# An antibody Fv against a HIRAN domain-containing protein

The starting design was an antibody Fv set against a loop-rich face of a HIRAN domain-containing protein from Hyphomicrobiales.

Target sequence: MRPGRGWVVPVVGESRYQDVLQMLYRKNGGSGHDIKVSAALVPENDNAADPNAVRVEIESRGVGYLPREMALEYRAALGESSGQCSAKIVGGFELDGGSSAHFGVKLNLAWPPRMK

Starting design: VH: EVQLVESGGGLVQPKGSLKLSCATSGFTFSDYWMHWVRQAPGKDLEWVARIDTKSNNYATYYAASVKDRITISRDDSQSMLYLEMNSLRSEDTAMYYCVRSGGDDYDPALYFWGQGTTLTVSS VL: EIQMTQTTSSLSASLGDRVTISCRASQDIRNYLNWYQQQPDGAVKLLIYYTSKLESGVPSRFSGSGSGTDYSLTITNLEQEDIATYFCQQDARLPLTFGGGTKLEIK

Structure prediction before any mutation:
Amino acid sequence: MRPGRGWVVPVVGESRYQDVLQMLYRKNGGSGHDIKVSAALVPENDNAADPNAVRVEIESRGVGYLPREMALEYRAALGESSGQCSAKIVGGFELDGGSSAHFGVKLNLAWPPRMK
Amino acid sequence: EVQLVESGGGLVQPKGSLKLSCATSGFTFSDYWMHWVRQAPGKDLEWVARIDTKSNNYATYYAASVKDRITISRDDSQSMLYLEMNSLRSEDTAMYYCVRSGGDDYDPALYFWGQGTTLTVSS
Amino acid sequence: EIQMTQTTSSLSASLGDRVTISCRASQDIRNYLNWYQQQPDGAVKLLIYYTSKLESGVPSRFSGSGSGTDYSLTITNLEQEDIATYFCQQDARLPLTFGGGTKLEIK
């Protein structure tokens, strides 16, 4: 995938994948800072939430999705093609009441998306 | 406190019509996808329909068994969900549940359920 | 559509027991598997979502596991309040589909 000018493309739906993100974060040397990883973008045609969904995977594990409107733009530009890009796992904040940190993912991807 | 209260069930003759309502409170109704799920007596739970939020133009989705006979709708200003059913059949006899899931966070899990309202289609 | 199978329709156990309820999908559902508890009066409550995530307020004696097509719900230290019917449900693809349920009785 063509890189953008930073890790500014958001990933949504990460709340279901917090244990996976924590594992990936620590496995890749995370300790209070963002870490760079490779992400795959995988069209998911029959997704219950959105038939145009584009799943984001890190090390073959689902970690979230492109936002709905960006998924449509991805599909318009690239059809059914999967892609890869640089990503960051970003740490969250500890919430009141002692909840664990919430992790997020940001992608480095040119917009509109293109293959090289 | 999240509350989902279904109403409008009752006894209806075959080929009749009925409109179920769900009054909601305790959350920002317009932010969430809403569903209807039903259960015939002694049978499995069956997902019936979903309606999305304004951000996806109130897109609707239906189970094949009810498509073209059933319309899901919502009124965000009154925090109401509806299910209009036409051409009723005996297999539509069930408890009908109003259900809230996620929204733009890509989360279709069925987090909150109402107590249900019973529709009986008799001959 | 994805068919969900719970081969055990009813299960009898004693207080304090450990029970496991199985659920099988007709195709890979990539851990998009939820468990619901239905009380005898018809009230339905989400227990577990995404295979193993406990919903808020659900006791830690409930747990879920599985992958691919095979999933299970485990209840340890059974209590009287656990008398209910338990349904699995996939949310990987529309239509959302439920298993046939497993009725748990305390003997």

Binder residues carry H: (heavy) or L: (light), and target residues have no prefix. Numbering runs sequentially along each chain. All structures and binding outcomes here were predicted by computer rather than measured.

CDR-H3 placed H:Tyr106 among several target segments, while H:Asp107 and L:Asp91 formed salt bridges with Arg16. H:Arg50 and L:Ala92 hydrogen-bonded to the backbone of the Ala48–Ala49 loop. Each new design was built on, and compared with, the best so far: the incumbent.

## CDR-H3 and the alanine loop

H:Y106E replaced a tyrosine that lay against Val12, Ala49, Asp50, Ala53, Tyr65 and Arg68 and hydrogen-bonded to Asp50 and the Leu66 backbone. The design was a poorer predicted binder. It could not be placed reliably; glutamate probably filled the ring's space badly and brought negative charge near Asp50.

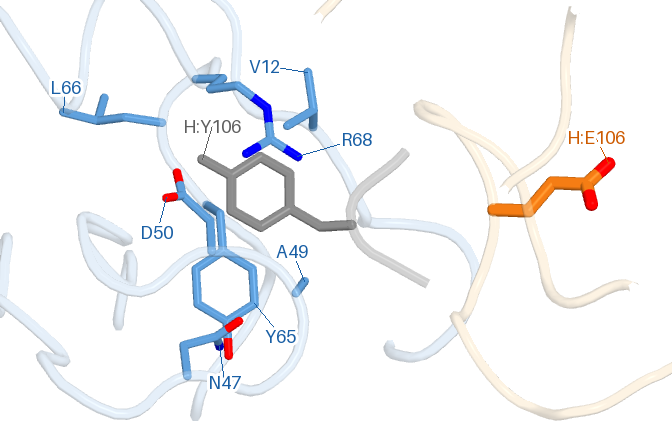
H:Y106E overlaid on the incumbent's pose near Asp50 and Tyr65, with the old side chain gray, the new orange and target residues blue. Only one of the repeated predictions is pictured each time, with dashes for its possible hydrogen bonds; a bond that most other predictions lack is treated as absent in the text.

H:P108V changed a proline that only grazed Arg16, Ala48 and Ala49. It was predicted to boost binding greatly and was kept. Valine settled against both alanines, although H:Tyr106 lost its hydrogen bond to Asp50. A compact hydrophobic side chain likely suited their methyl groups.

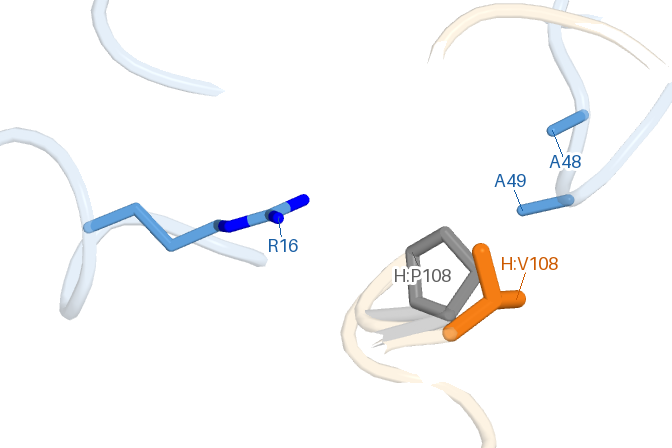
H:P108V beside Arg16, Ala48 and Ala49.

## The charged rim

L:R30N removed an arginine that paired with Glu44 but sat near the similarly charged Arg55. Predicted binding diminished. Asparagine found no lasting contact, suggesting that the salt bridge had outweighed the repulsion.

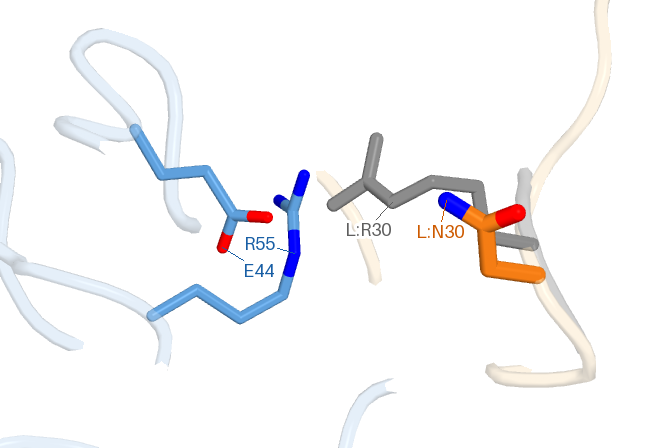
L:R30N with Glu44 and Arg55.

L:R30H + L:K53W + L:R93H replaced the salt-bridge partners of Glu44, Asp19 and Asp46, respectively. This was a far poorer predicted binder, with no dependable placement. Losing so much complementary charge was a plausible cause, though the individual effects could not be separated.

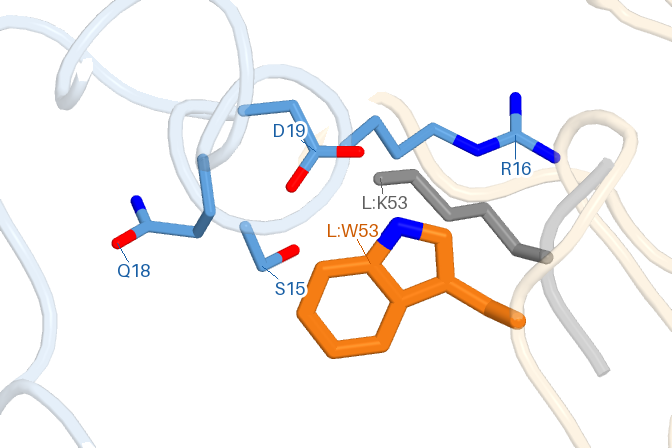
L:K53W near Arg16, Gln18 and Asp19.

H:N56E + L:R93P altered an asparagine that brushed Arg68 and the arginine paired with Asp46. The design was a better predicted binder and became the incumbent. Glutamate rested against Arg68, which also gained a hydrogen bond from H:Tyr61 but lost contact with H:Trp33. Proline still touched Asp46, without the salt bridge. An acid near Arg68 or a stiffer CDR-L3 might have helped.

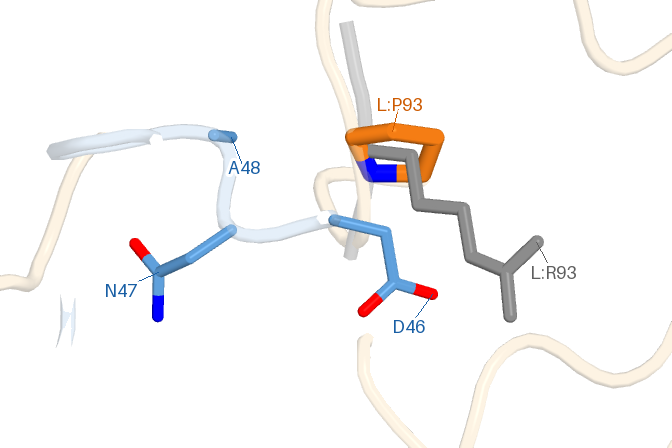
L:R93P beside Asp46, Asn47 and Ala48.

## The CDR-H3 base and CDR-L1

H:S101T added a methyl group to a serine with no persistent target contact. Predicted binding diminished sharply, and the complex became uncertain. Contacts did not explain this; the branched side chain may have disturbed the loop's shape.

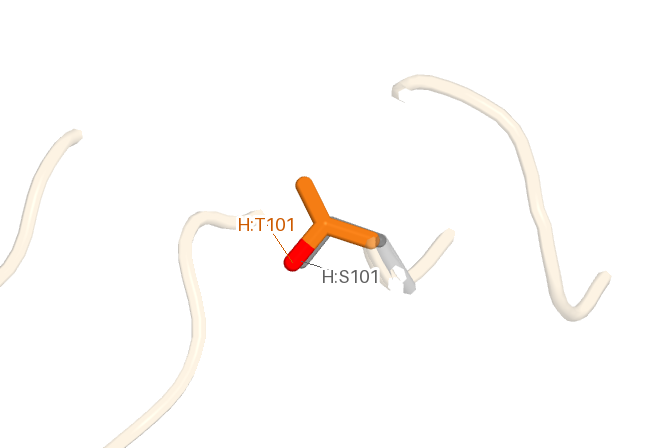
H:S101T overlaid on the incumbent's pose, with no target residue close enough to draw.

L:Y32N shortened a side chain that touched Arg16 and hydrogen-bonded to Tyr17 and Tyr65. The substitution was predicted to boost binding and was carried forward. Asparagine hydrogen-bonded to Arg16 instead, and that arginine gained contact with L:Lys53 while losing its links to L:Tyr49 and the H:Tyr106 backbone. The smaller amide perhaps accommodated Arg16 better.

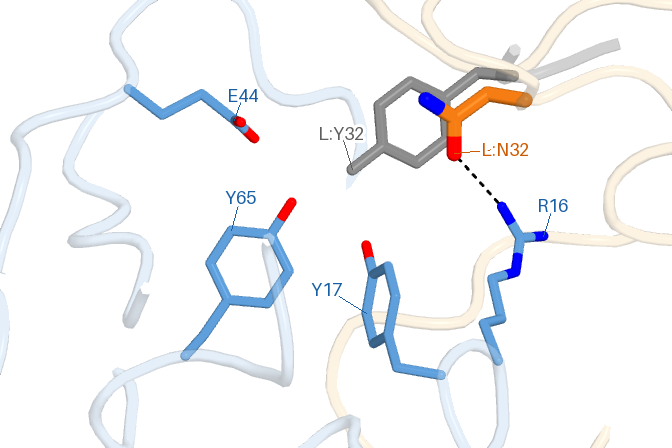
L:Y32N among Arg16, Tyr17, Glu44 and Tyr65.

## Around Arg68 and Arg16

H:D52N + H:K54F + L:Y49I changed an aspartate salt-bridged to Arg68 and two residues without stable target contacts. A better predicted binder resulted, and all three were retained. Neither new heavy-chain residue engaged the target, but the framework isoleucine met Arg16. Elsewhere, H:Asp104 reached Gly13 and hydrogen-bonded to the Glu14 and Ser15 backbone, and H:Arg50 no longer sat near the positive Arg68. Any of these shifts could have contributed.

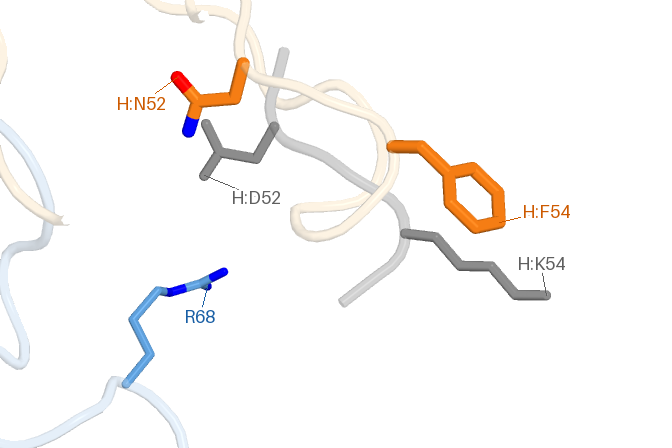
H:D52N + H:K54F with Arg68.

H:R50K + H:D107Y + L:K53G replaced the arginine holding the Ala48–Ala49 backbone, an aspartate paired with Arg16, and a lysine lying against Arg16. Together they were predicted to diminish binding severely. No trustworthy arrangement emerged, possibly because the grips on both target loops were disrupted at once.

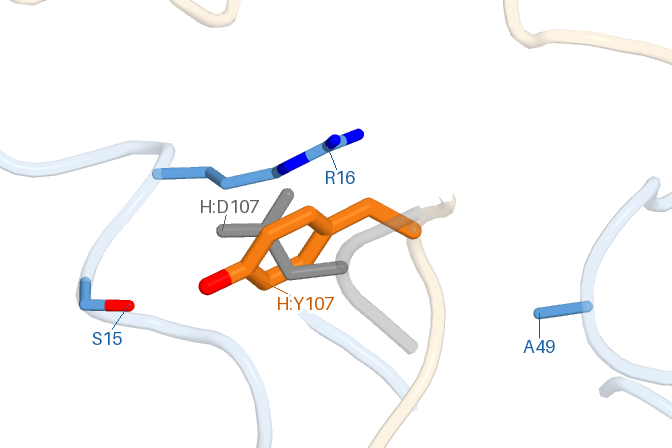
H:D107Y near Ser15, Arg16 and Ala49.

## CDR-L3 and the periphery

L:L94F enlarged the leucine resting on Ala48. Predicted binding was essentially unchanged, so the incumbent stayed. The Ala48 contact gave way to a backbone-to-backbone hydrogen bond with Asp46, while L:Arg30 lost a salt bridge to that aspartate, perhaps an even trade.

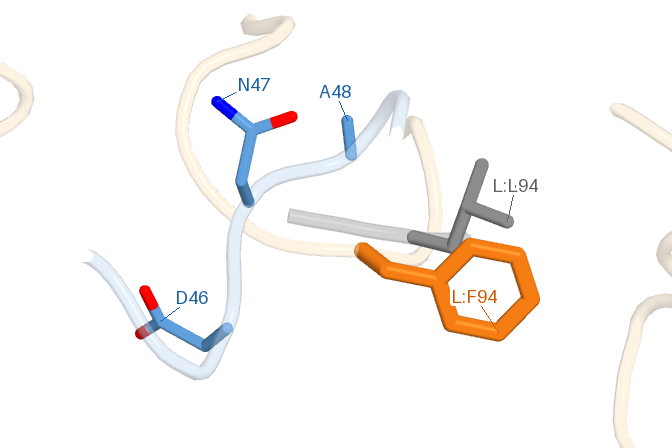
L:L94F beside Asp46, Asn47 and Ala48.

H:E56Y + L:S52A + L:L94I changed residues that touched Arg68, skimmed Asp19 and touched Ala48, respectively. The design was a comparable predicted binder and was not adopted. Each replacement kept its predecessor's contact, suggesting some tolerance at these positions.

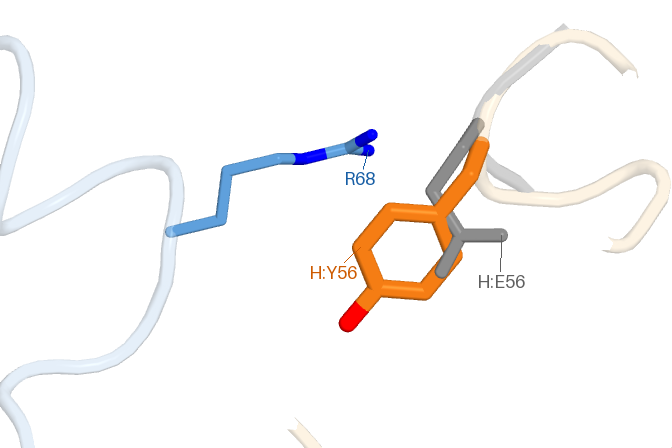
H:E56Y next to Arg68.

## The Val12–Tyr17 loop

L:Y50W put a larger ring where tyrosine leaned on Arg16 and Tyr17. This made a poorer predicted binder. Tryptophan kept both partners and added Val20, so the contacts alone did not explain the decline.

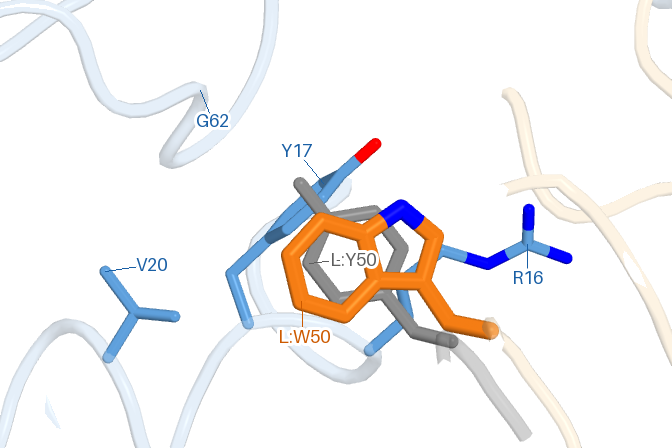
L:Y50W with Arg16, Tyr17 and Val20.

L:Y50K exchanged the same tyrosine for a flexible, positive side chain. It was predicted to diminish binding. Lysine still met Arg16 and Tyr17, but H:Asp104 released the Gly13–Ser15 stretch. Taken with the tryptophan result, this suggested a preference for tyrosine's particular size and shape.

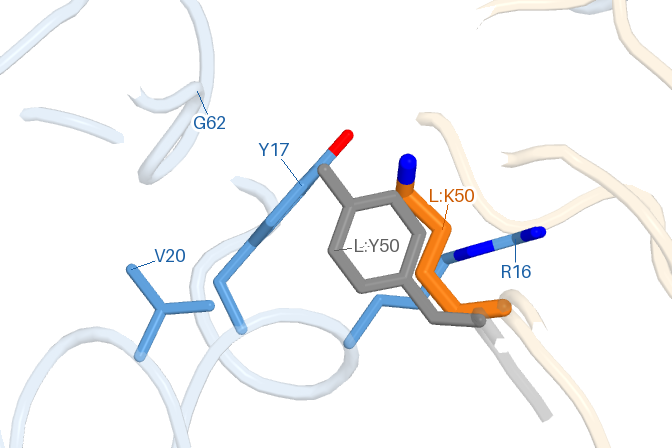
L:Y50K with Arg16, Tyr17 and Val20.

H:D105L + L:D91Y replaced one aspartate touching Val12 and another salt-bridged to Arg16. The design was a much poorer predicted binder. Leucine lay against Arg68 instead, tyrosine scarcely reached Arg16 and Ala48, and H:Asp104 again lost its hold. Removing an acid from Arg16 probably mattered, although neither substitution was tried alone.

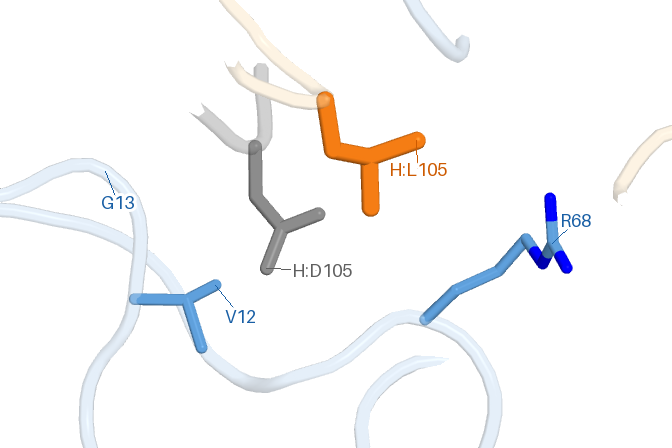
H:D105L near Val12, Gly13 and Arg68.

H:D104E + H:Y106I + L:Y50H altered the aspartate gripping Gly13–Ser15, the tyrosine nestled among Val12, Tyr65 and their neighbours, and the tyrosine against Arg16 and Tyr17. Predicted binding diminished greatly. Histidine preserved its position's contacts, but glutamate disengaged and isoleucine merely grazed Ala49 and Arg68. The longer acid and missing ring likely spoiled the fit of CDR-H3.

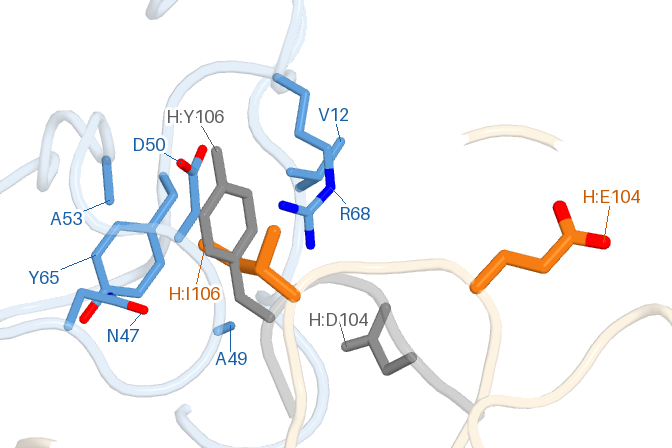
H:Y106I + H:D104E with Val12, Ala49, Tyr65 and Arg68.

## The whole interface

The best design carried H:D52N + H:K54F + H:N56E + H:P108V + L:Y32N + L:Y49I + L:R93P. It was a far better predicted binder than the start, with a confidently modelled interface.

Final design: VH: EVQLVESGGGLVQPKGSLKLSCATSGFTFSDYWMHWVRQAPGKDLEWVARINTFSENYATYYAASVKDRITISRDDSQSMLYLEMNSLRSEDTAMYYCVRSGGDDYDVALYFWGQGTTLTVSS VL: EIQMTQTTSSLSASLGDRVTISCRASQDIRNNLNWYQQQPDGAVKLLIIYTSKLESGVPSRFSGSGSGTDYSLTITNLEQEDIATYFCQQDAPLPLTFGGGTKLEIK

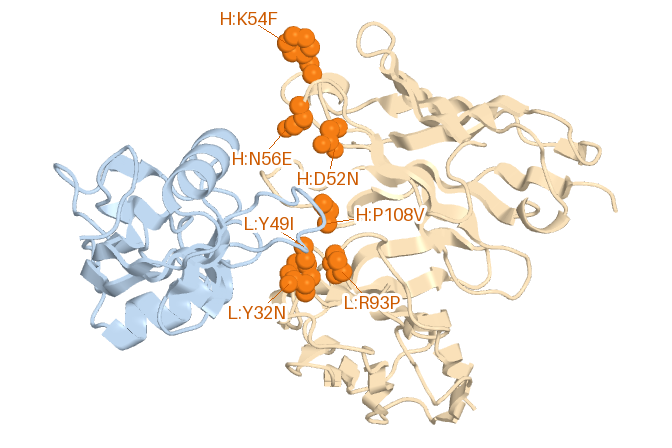
The final complex, with the target pale blue, the binder pale orange and side chains differing from the start as orange spheres.

The predictions favored surrounding Arg16 with acids (H:Asp107, L:Asp91), a small amide (L:Asn32) and a tyrosine (L:Tyr50). They also favored an aromatic ring at H:106, a compact hydrophobe at H:108 against the alanines, and arginine at L:30 facing Glu44. Support for the acids, and for the backbone-binding H:Asp104 and H:Arg50, came only from contacts and combined substitutions. H:56 and L:94 appeared more permissive. The changes to avoid were stripping charged partners from Arg16 or Glu44, removing the H:Tyr106 ring, replacing L:Tyr50 with tryptophan or lysine, and putting threonine at H:101.